The starting design is an 88-residue minibinder whose first strand pairs with a strand of YjbK, a putative triphosphatase from Bacillus subtilis.

Target: MSQEIEIEFKNMLTKQEFKNIASALQLTEKDFTDQKNHYFDTDSFALKQKHAALRIRRKNGKYVLTLKEPADVGLLETHQQLSEVSDLAGFSVPEGPVKDQLHKLQIDTDAIQYFGSLATNRAEKETEKGLIVLDHSRYLNKEDYEIEFEAADWHEGRQAFEKLLQQFSIPQRETKNKILRFYEEKRKSI

Starting design: MPDVKQRVQVSLNRLTVTLEVDPRSPEILAALDRLIPIARERIADAEAAGYDVGVNALVKGDESSPERRRAVLSRIKEAFAPYLERLQ

Backbone model:
Amino acid sequence: MSQEIEIEFKNMLTKQEFKNIASALQLTEKDFTDQKNHYFDTDSFALKQKHAALRIRRKNGKYVLTLKEPADVGLLETHQQLSEVSDLAGFSVPEGPVKDQLHKLQIDTDAIQYFGSLATNRAEKETEKGLIVLDHSRYLNKEDYEIEFEAADWHEGRQAFEKLLQQFSIPQRETKNKILRFYEEKRKSI
Amino acid sequence: MPDVKQRVQVSLNRLTVTLEVDPRSPEILAALDRLIPIARERIADAEAAGYDVGVNALVKGDESSPERRRAVLSRIKEAFAPYLERLQ
């Protein structure tokens, strides 16, 4: 009997800080992988208001439609593999488990539309104290850089992350989740 | 499936703990009793280091174990009340 624990430290980076860390870790273009998420909501942000998110992610030639929603118990994720998606603006939610779940949330599925993409170019580096993750994200008319540090132990992880930031002269910075940054930027363009 | 999933996220001087708890497990109370002192110690260390702490607890709803669900809720409230921002 055990718990699953995830401990994650996050900090926004400048472009130069990102480059400096990547260089010190000997990471090159080959070490970065791309993923892209296409987000959907209604004009009134009905999904966001219910703390839910609907996205299509392309990975390894597969398209997966995912609805994330809060429930009485944790997060409920509903996944549905799609055939090829070539027209995001004309996309409508197909029949299947995602559409069924959207109806249970009382979302007008005909009102759902594509409202933007978030692309992340990510590299990972294993260390003795945890996993370093470098993210370069592009969304709407913005890009940003972020370091994440996934640790197994709070005390050692905190010390290691603070030392890493000090090593590169990086101040601690508030770091919102990527999807929150995306929604904040979308609000500006409306 | 774990009986308890704990996500700890840190950004700037804010520590956020999210607990996902499954009261359907017959051993859940023992698991919580082992987890709570460890989690409280982590919170205390974070506060001493100047972090602002928040706790969210998401307790799976299941009518098959209502007494265990109530006991889980009670333990979470008792252990984390000053930090508790969401209990569902």

All structures and binding outcomes here are computed, and none is measured. Binder Val4, Gln6, Val8 and Val10 form backbone hydrogen bonds with target Glu4, Glu6, Glu8 and Lys10. The binder's first helix and second strand meet target Trp154. Replacements are always in the binder and are made on the parent, the best design so far.

## Mutant 1

The replacements are Leu15 to Ala, Glu27 to Ala, Arg42 to Ile and Glu63 to Tyr. Leu15 and Arg42 touch target Trp154, Glu27 touches target Met1, and Glu63 has no steady partner. The mutant comes out behind in the prediction, with no reliable placement. Shorter side chains may leave target Trp154 poorly covered.

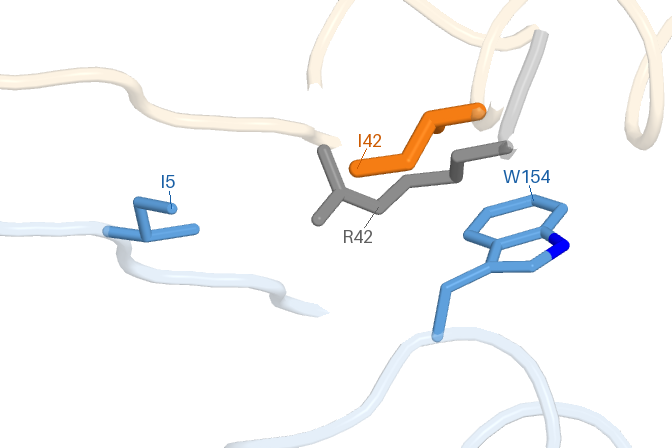
Arg42 to Ile near target Ile5 and Trp154, with the old side chain gray, the new orange and target residues blue. The close-ups each come from a single predicted structure, whose polar contacts are dashed; the text goes by what most predictions agree on, which may be fewer bonds.

## Mutant 2

Val8 to Leu and Arg42 to Ile alter residues touching target Ile7 and Trp154, respectively, while Leu58 to Glu lies off the interface. The prediction puts this mutant far behind. Its pose is uncertain, perhaps because leucine favors strand geometry less than valine does.

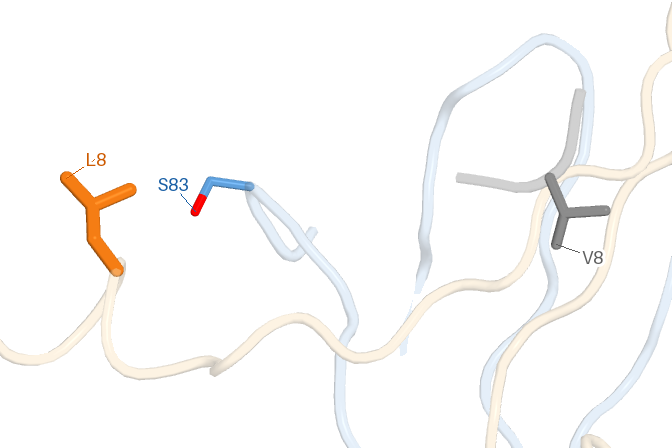
Val8 to Leu near target Ser83, with the old binder laid onto the new pose.

## Mutant 3

Val8 to Tyr, Arg42 to Tyr and Tyr51 to Glu change the partners of target Ile7, Trp154 and the pair Arg158 and Glu162, respectively. This mutant comes out far behind in the prediction and cannot be placed reliably. A ring at position 8 may crowd the paired strands.

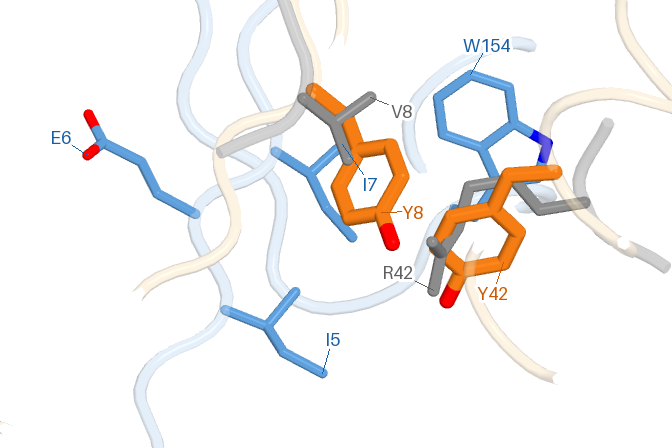
Val8 to Tyr and Arg42 to Tyr near target Ile5, Ile7 and Trp154.

## Mutant 4

Val4 to Tyr, Lys5 to Tyr and Glu27 to Ile affect contacts with the target's N-terminal residues, and Val59 to His changes a residue grazing target Val73. The result falls behind in the prediction. No dependable pose emerges to explain why.

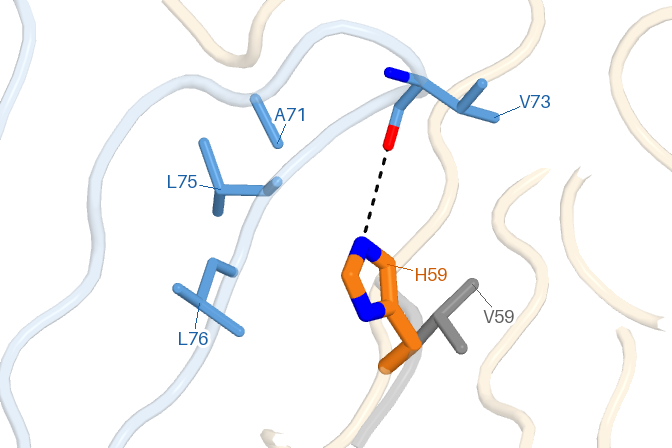
Val59 to His near target Val73, Leu75 and Leu76, with the old binder laid onto the new pose.

## Mutant 5

This mutant combines Val10 to Glu, Leu12 to Asp and Gln88 to Arg. Val10 rests on target Phe9 and Trp154, Leu12 lies along target Gln172 to Glu174, and Gln88 brushes target Ala71. It comes out behind in the prediction, its pose unresolved. Acids probably suit neither the aromatic patch nor the neighborhood of target Glu174.

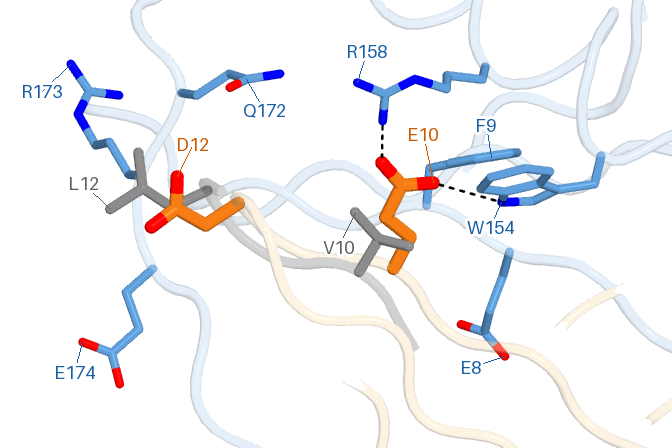
Val10 to Glu and Leu12 to Asp near target Phe9, Trp154 and Glu174.

## Mutant 6

Gln9 to Lys, Val10 to Lys and Gly61 to Val come together. Gln9 grazes target Glu8 and Asn177, Val10 covers the aromatic patch, and Gly61 has no steady contact. In the prediction the mutant lands far behind, without a trustworthy pose. Burying a charge at position 10 is a plausible cost.

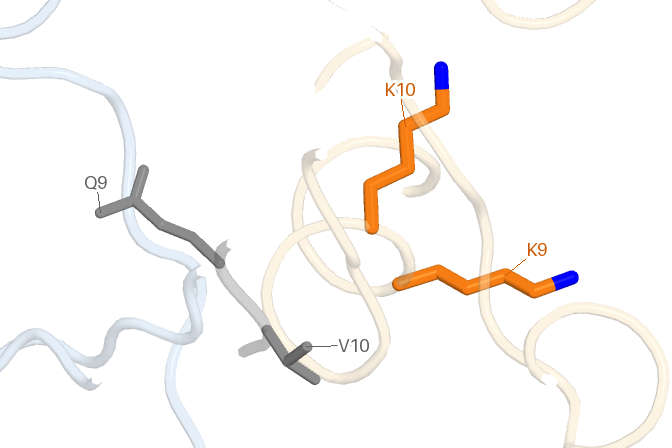
Val10 to Lys and Gln9 to Lys, with the old binder laid onto the new pose.

## Mutant 7

The replacements are Gln6 to Leu, Leu35 to Met and Leu58 to Val. Gln6 lies against target Ile5, helical Leu35 just reaches target Gln3, and third-strand Leu58 has no steady partner. The mutant comes out far ahead in the prediction and becomes the parent.

Leu6 keeps the backbone bonds and offers target Ile5 a nonpolar partner, while Met35 meets target Gln3 and Ile5. Val58 touches target Glu77, and binder Val59 and Gly61 pair with the target strand around it. Better hydrophobic packing and this second pairing probably help, though no replacement is isolated.

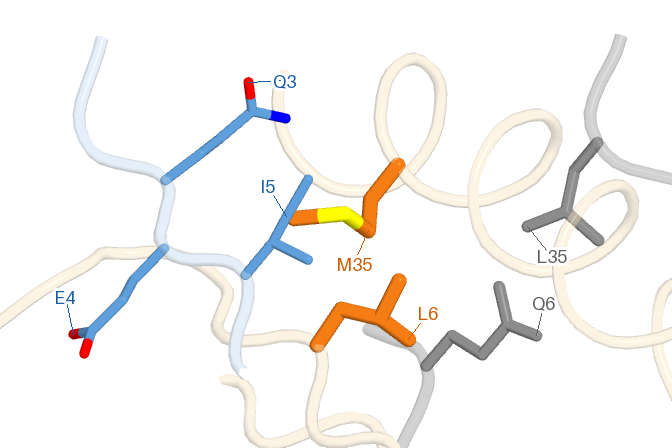
Gln6 to Leu and Leu35 to Met near target Gln3, Glu4 and Ile5.

## Mutant 8

Lys5 to Gly, Leu6 to Asn, Val10 to Lys and Leu15 to Phe are combined. Lys5 forms salt bridges with target Glu4 and Glu6, and the others cover target Ile5, Phe9 and Trp154. The prediction leaves this mutant far behind, with no settled placement. The first strand likely loses both rigidity and its nonpolar face.

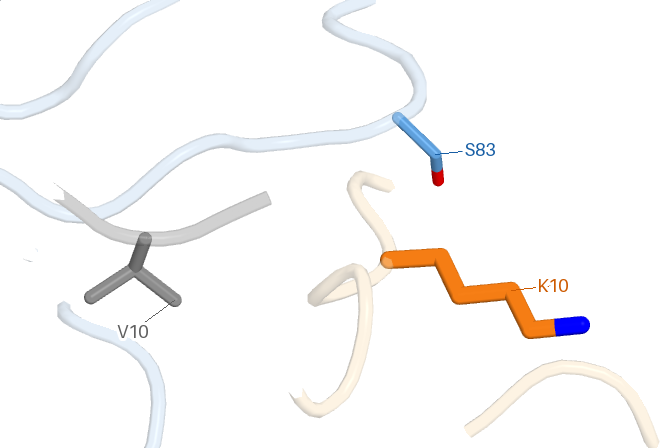
Val10 to Lys near target Ser83, with the old binder laid onto the new pose.

## Mutant 9

Leu15 to Phe changes a contact with target Trp154, Gly61 to Ala a backbone partner of target Glu77, and Ala81 to Gly a helical residue off the interface. The mutant comes out behind in the prediction. Phe15 keeps its contact and Ala61 adds target Leu76 and Thr78, but binder Leu84 and Leu87 leave target Val73 and Gly74. Glycine may loosen the helix preceding those leucines.

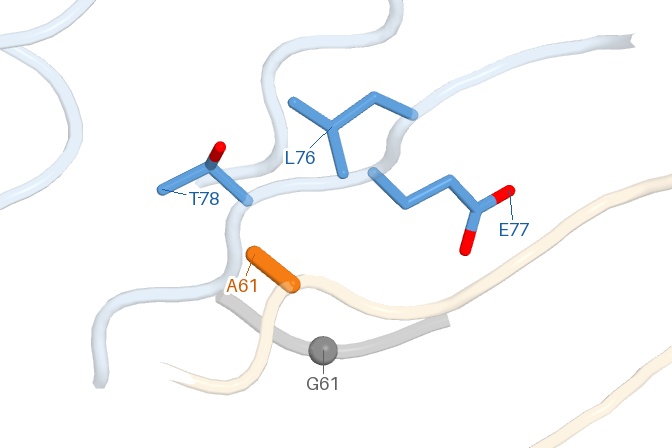
Gly61 to Ala near target Leu76, Glu77 and Thr78.

## Mutant 10

Val10 to Gln and Leu12 to Gly alter contacts with the aromatic patch and target Gln172 and Glu174, while Ala30 to Glu changes a residue without a steady partner. The combination finishes behind in the prediction. Gln10 loses target Trp154 and Gly12 hardly reaches the target. The lost packing probably outweighs Glu30's new contact with target Met1.

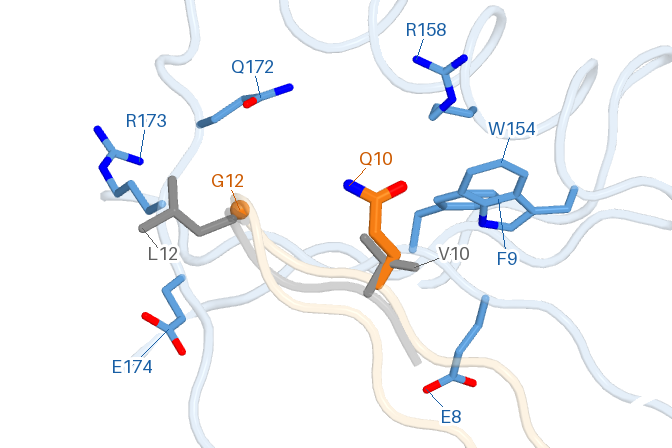
Val10 to Gln and Leu12 to Gly near target Phe9, Trp154 and Gln172.

## Mutant 11

The replacements are Asp3 to Glu, Val10 to Ile, Arg34 to Glu and Leu87 to Tyr. The old residues touch target Ser2, the aromatic patch, Met1 and Gly74, respectively. This mutant comes out slightly behind in the prediction. Glu34 gains a hydrogen bond to target Gln3, but Tyr87 disengages, and binder Ile10 and Leu15 lose target Trp154, suggesting that this patch is sensitive to shape.

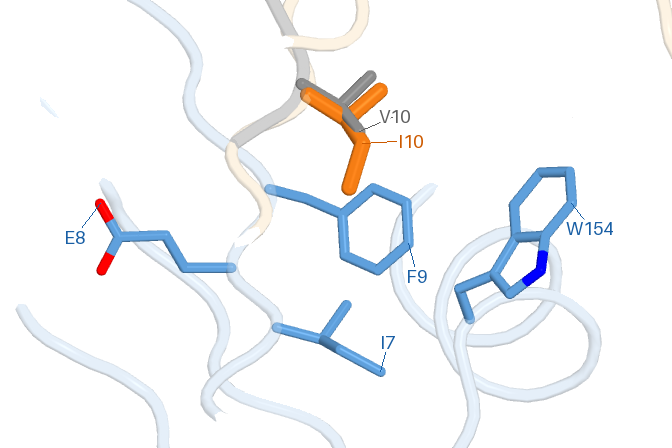
Val10 to Ile near target Ile7, Phe9 and Trp154.

## Mutant 12

Lys5 to Tyr and Arg7 to Asn replace residues that between them form salt bridges with target Glu4 and Glu6, and Leu12 to Asn changes the partner of target Gln172 and Glu174. The prediction places the mutant behind. Hydrogen bonds to target Glu6 and Glu8 replace the bridges, and Asn12 makes only glancing contact. Neutral side chains probably complement this acidic strand less well.

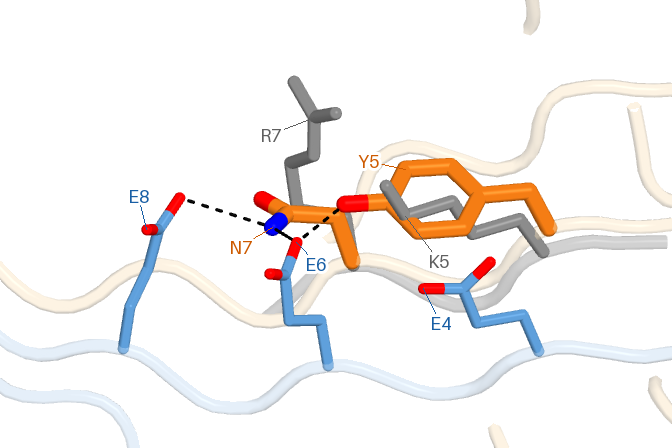
Lys5 to Tyr and Arg7 to Asn near target Glu4, Glu6 and Glu8.

## Mutant 13

Lys5 to Asn and Arg7 to Tyr alter the same bridges. They come with Arg42 to Trp, beside target Trp154, and Val59 to Glu, at a backbone partner of target Leu75 and Glu77. The mutant comes out far behind in the prediction. Trp42 adds target Ile5 and Ile7, and Glu59 stays paired, but the bridges vanish. Shifting toward negative charge against acidic strands is a likely cause.

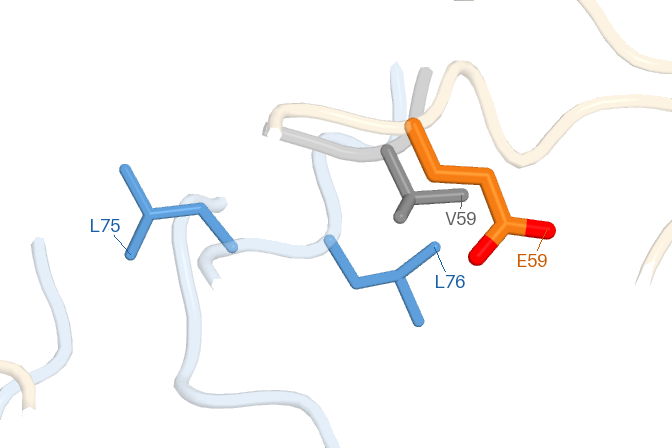
Val59 to Glu near target Leu75 and Leu76.

## Mutant 14

Val10 to Tyr and Tyr51 to Ile change two neighbors of target Trp154, and Gly61 to Gln changes a backbone partner of target Glu77. Mutant and parent come out about level in the prediction, and the parent stays. Tyr10 keeps both aromatic contacts and Gln61 hydrogen-bonds to target Gln101, while Ile51 only grazes target Arg158. Gains and losses may cancel.

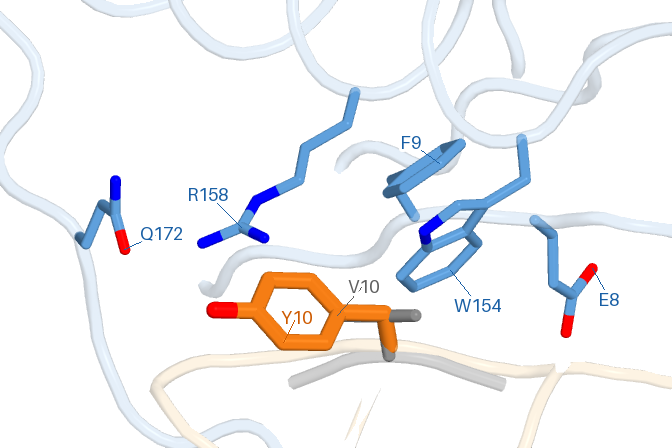
Val10 to Tyr near target Phe9, Trp154 and Arg158.

## Mutant 15

Val8 to Tyr, Gln9 to Tyr and Arg34 to Trp replace the partners of target Ile7, Glu8 and Met1, respectively. This mutant ends up behind in the prediction. Tyr8 adds target Ile5 and Trp34 moves to target Gln3, but binder Asp45 and Tyr51 lose target Trp154. The ring at position 8 may push the first helix aside.

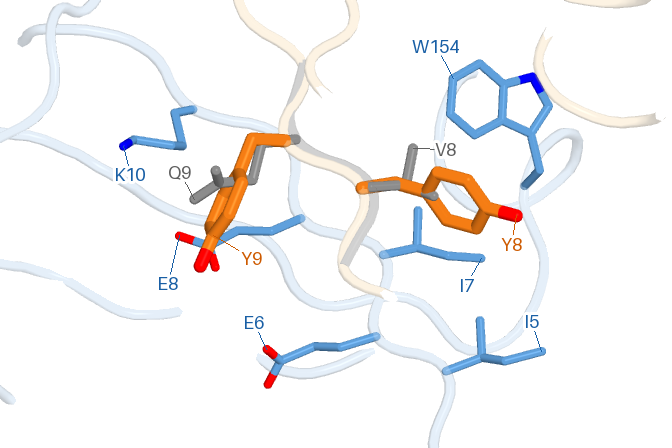
Val8 to Tyr and Gln9 to Tyr near target Ile5, Ile7, Glu8 and Trp154.

## Mutant 16

The replacements are Gln9 to Thr, Gly61 to Ala, Val72 to Ala and Leu87 to Phe. Gln9, Gly61 and Leu87 meet target Glu8, Glu77 and Gly74, respectively, and Val72 has no steady partner. Coming out ahead in the prediction, the mutant becomes the parent.

Thr9 hydrogen-bonds to target Glu8 and touches target Lys10, Ala61 adds target Leu76 and Thr78, and the other two make no steady contact. Threonine's preference for strands may help. Ala61 also appears in mutant 9, so it does not guarantee a gain.

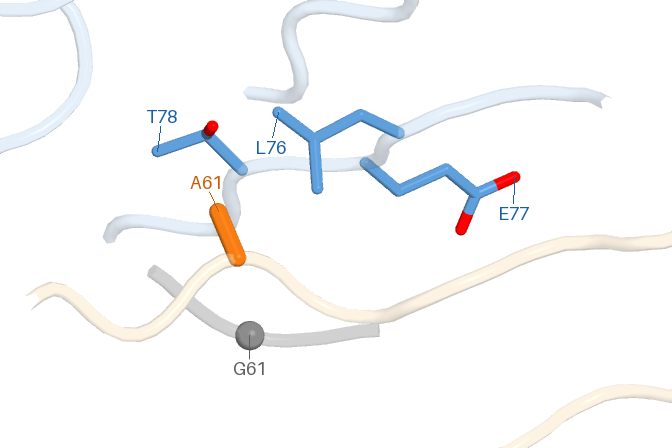
Gly61 to Ala beside target Leu76, Glu77 and Thr78.

## Mutant 17

This mutant carries Arg34 to Glu, Arg42 to Tyr and Lys60 to Phe. Arg34 touches target Met1, Arg42 now only grazes target Trp154, and Lys60 bridges to target Glu77 and hydrogen-bonds to target His79. It comes out slightly ahead in the prediction and is carried forward.

Glu34 hydrogen-bonds to target Gln3, Tyr42 covers target Ile5, Ile7 and Trp154, and Phe60 lies on target Glu77 and His79. Broader packing may just outweigh the lost salt bridge.

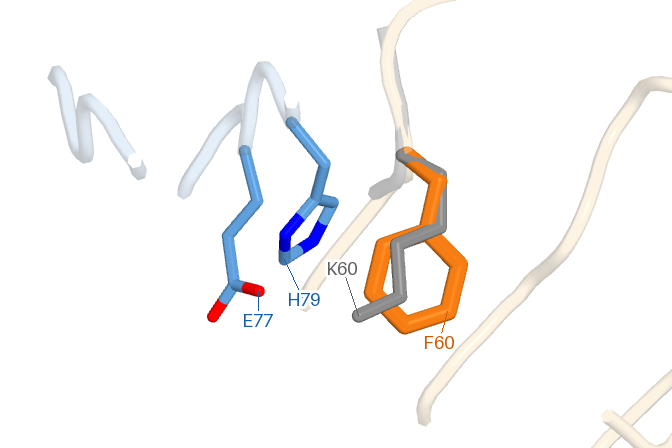
Lys60 to Phe near target Glu77 and His79.

## Mutant 18

Val4 to Leu, Lys5 to Arg, Ser11 to Glu and Tyr51 to Glu are combined. Val4 and Lys5 engage target Ser2, Glu4 and Glu6, Ser11 bonds to target Thr175, and Tyr51 touches target Trp154 and Arg158. The prediction is essentially unchanged, so the parent stays. Arg5 keeps the bridges, Glu11 adds target Lys10, and Glu51 bridges to target Arg158. Lost packing by binder Val8 and Val10 may offset these gains.

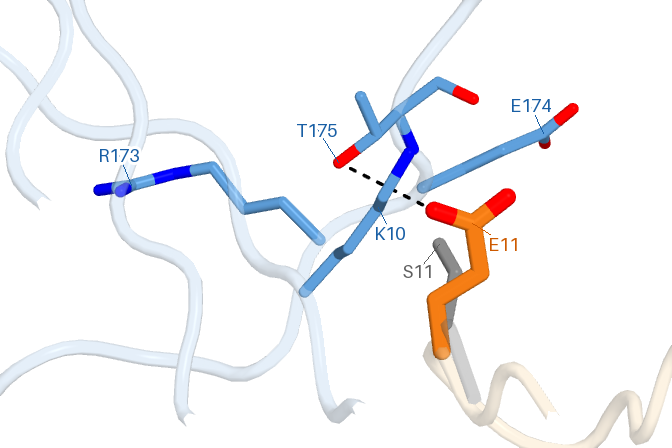
Ser11 to Glu near target Lys10 and Thr175.

## The final design and what the target favors

Mutant 17 is the best overall, far ahead of the start in the prediction and with a confidently modelled interface. It combines the replacements of mutants 7, 16 and 17.

Final design: MPDVKLRVTVSLNRLTVTLEVDPRSPEILAALDEMIPIAREYIADAEAAGYDVGVNAVVFADESSPERRRAALSRIKEAFAPYLERFQ

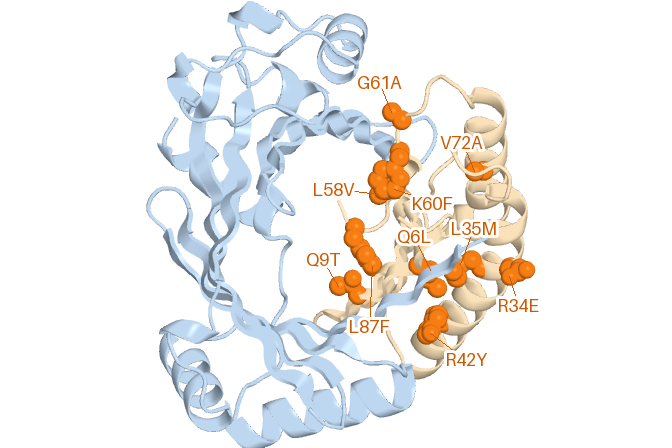
The final complex, with the target pale blue, the binder pale orange and side chains that differ from the start as orange spheres.

The predictions favor a binder that pairs with two target strands, from Ser2 to Lys10 and from Leu75 to Glu77. Because replacements always come in groups, preferences at single positions are inferred. The binder's first strand does best with nonpolar Leu6, Val8 and Val10 against target Ile5, Ile7, Phe9 and Trp154. Its other face suits positive charges at positions 5 and 7 and threonine at 9, opposite the target's glutamates.

Binder Leu15, Met35 and Tyr42 extend the nonpolar cover, and Leu12 supplies bulk against the target loop around Glu174. Along the second pairing, the predictions favor nonpolar Val58, Val59, Phe60 and Ala61. They disfavor designs that put charged or amide side chains at position 10, enlarge position 8, put glycine or short polar residues at 12, remove both basic residues at 5 and 7, or add acids at 58 or 59.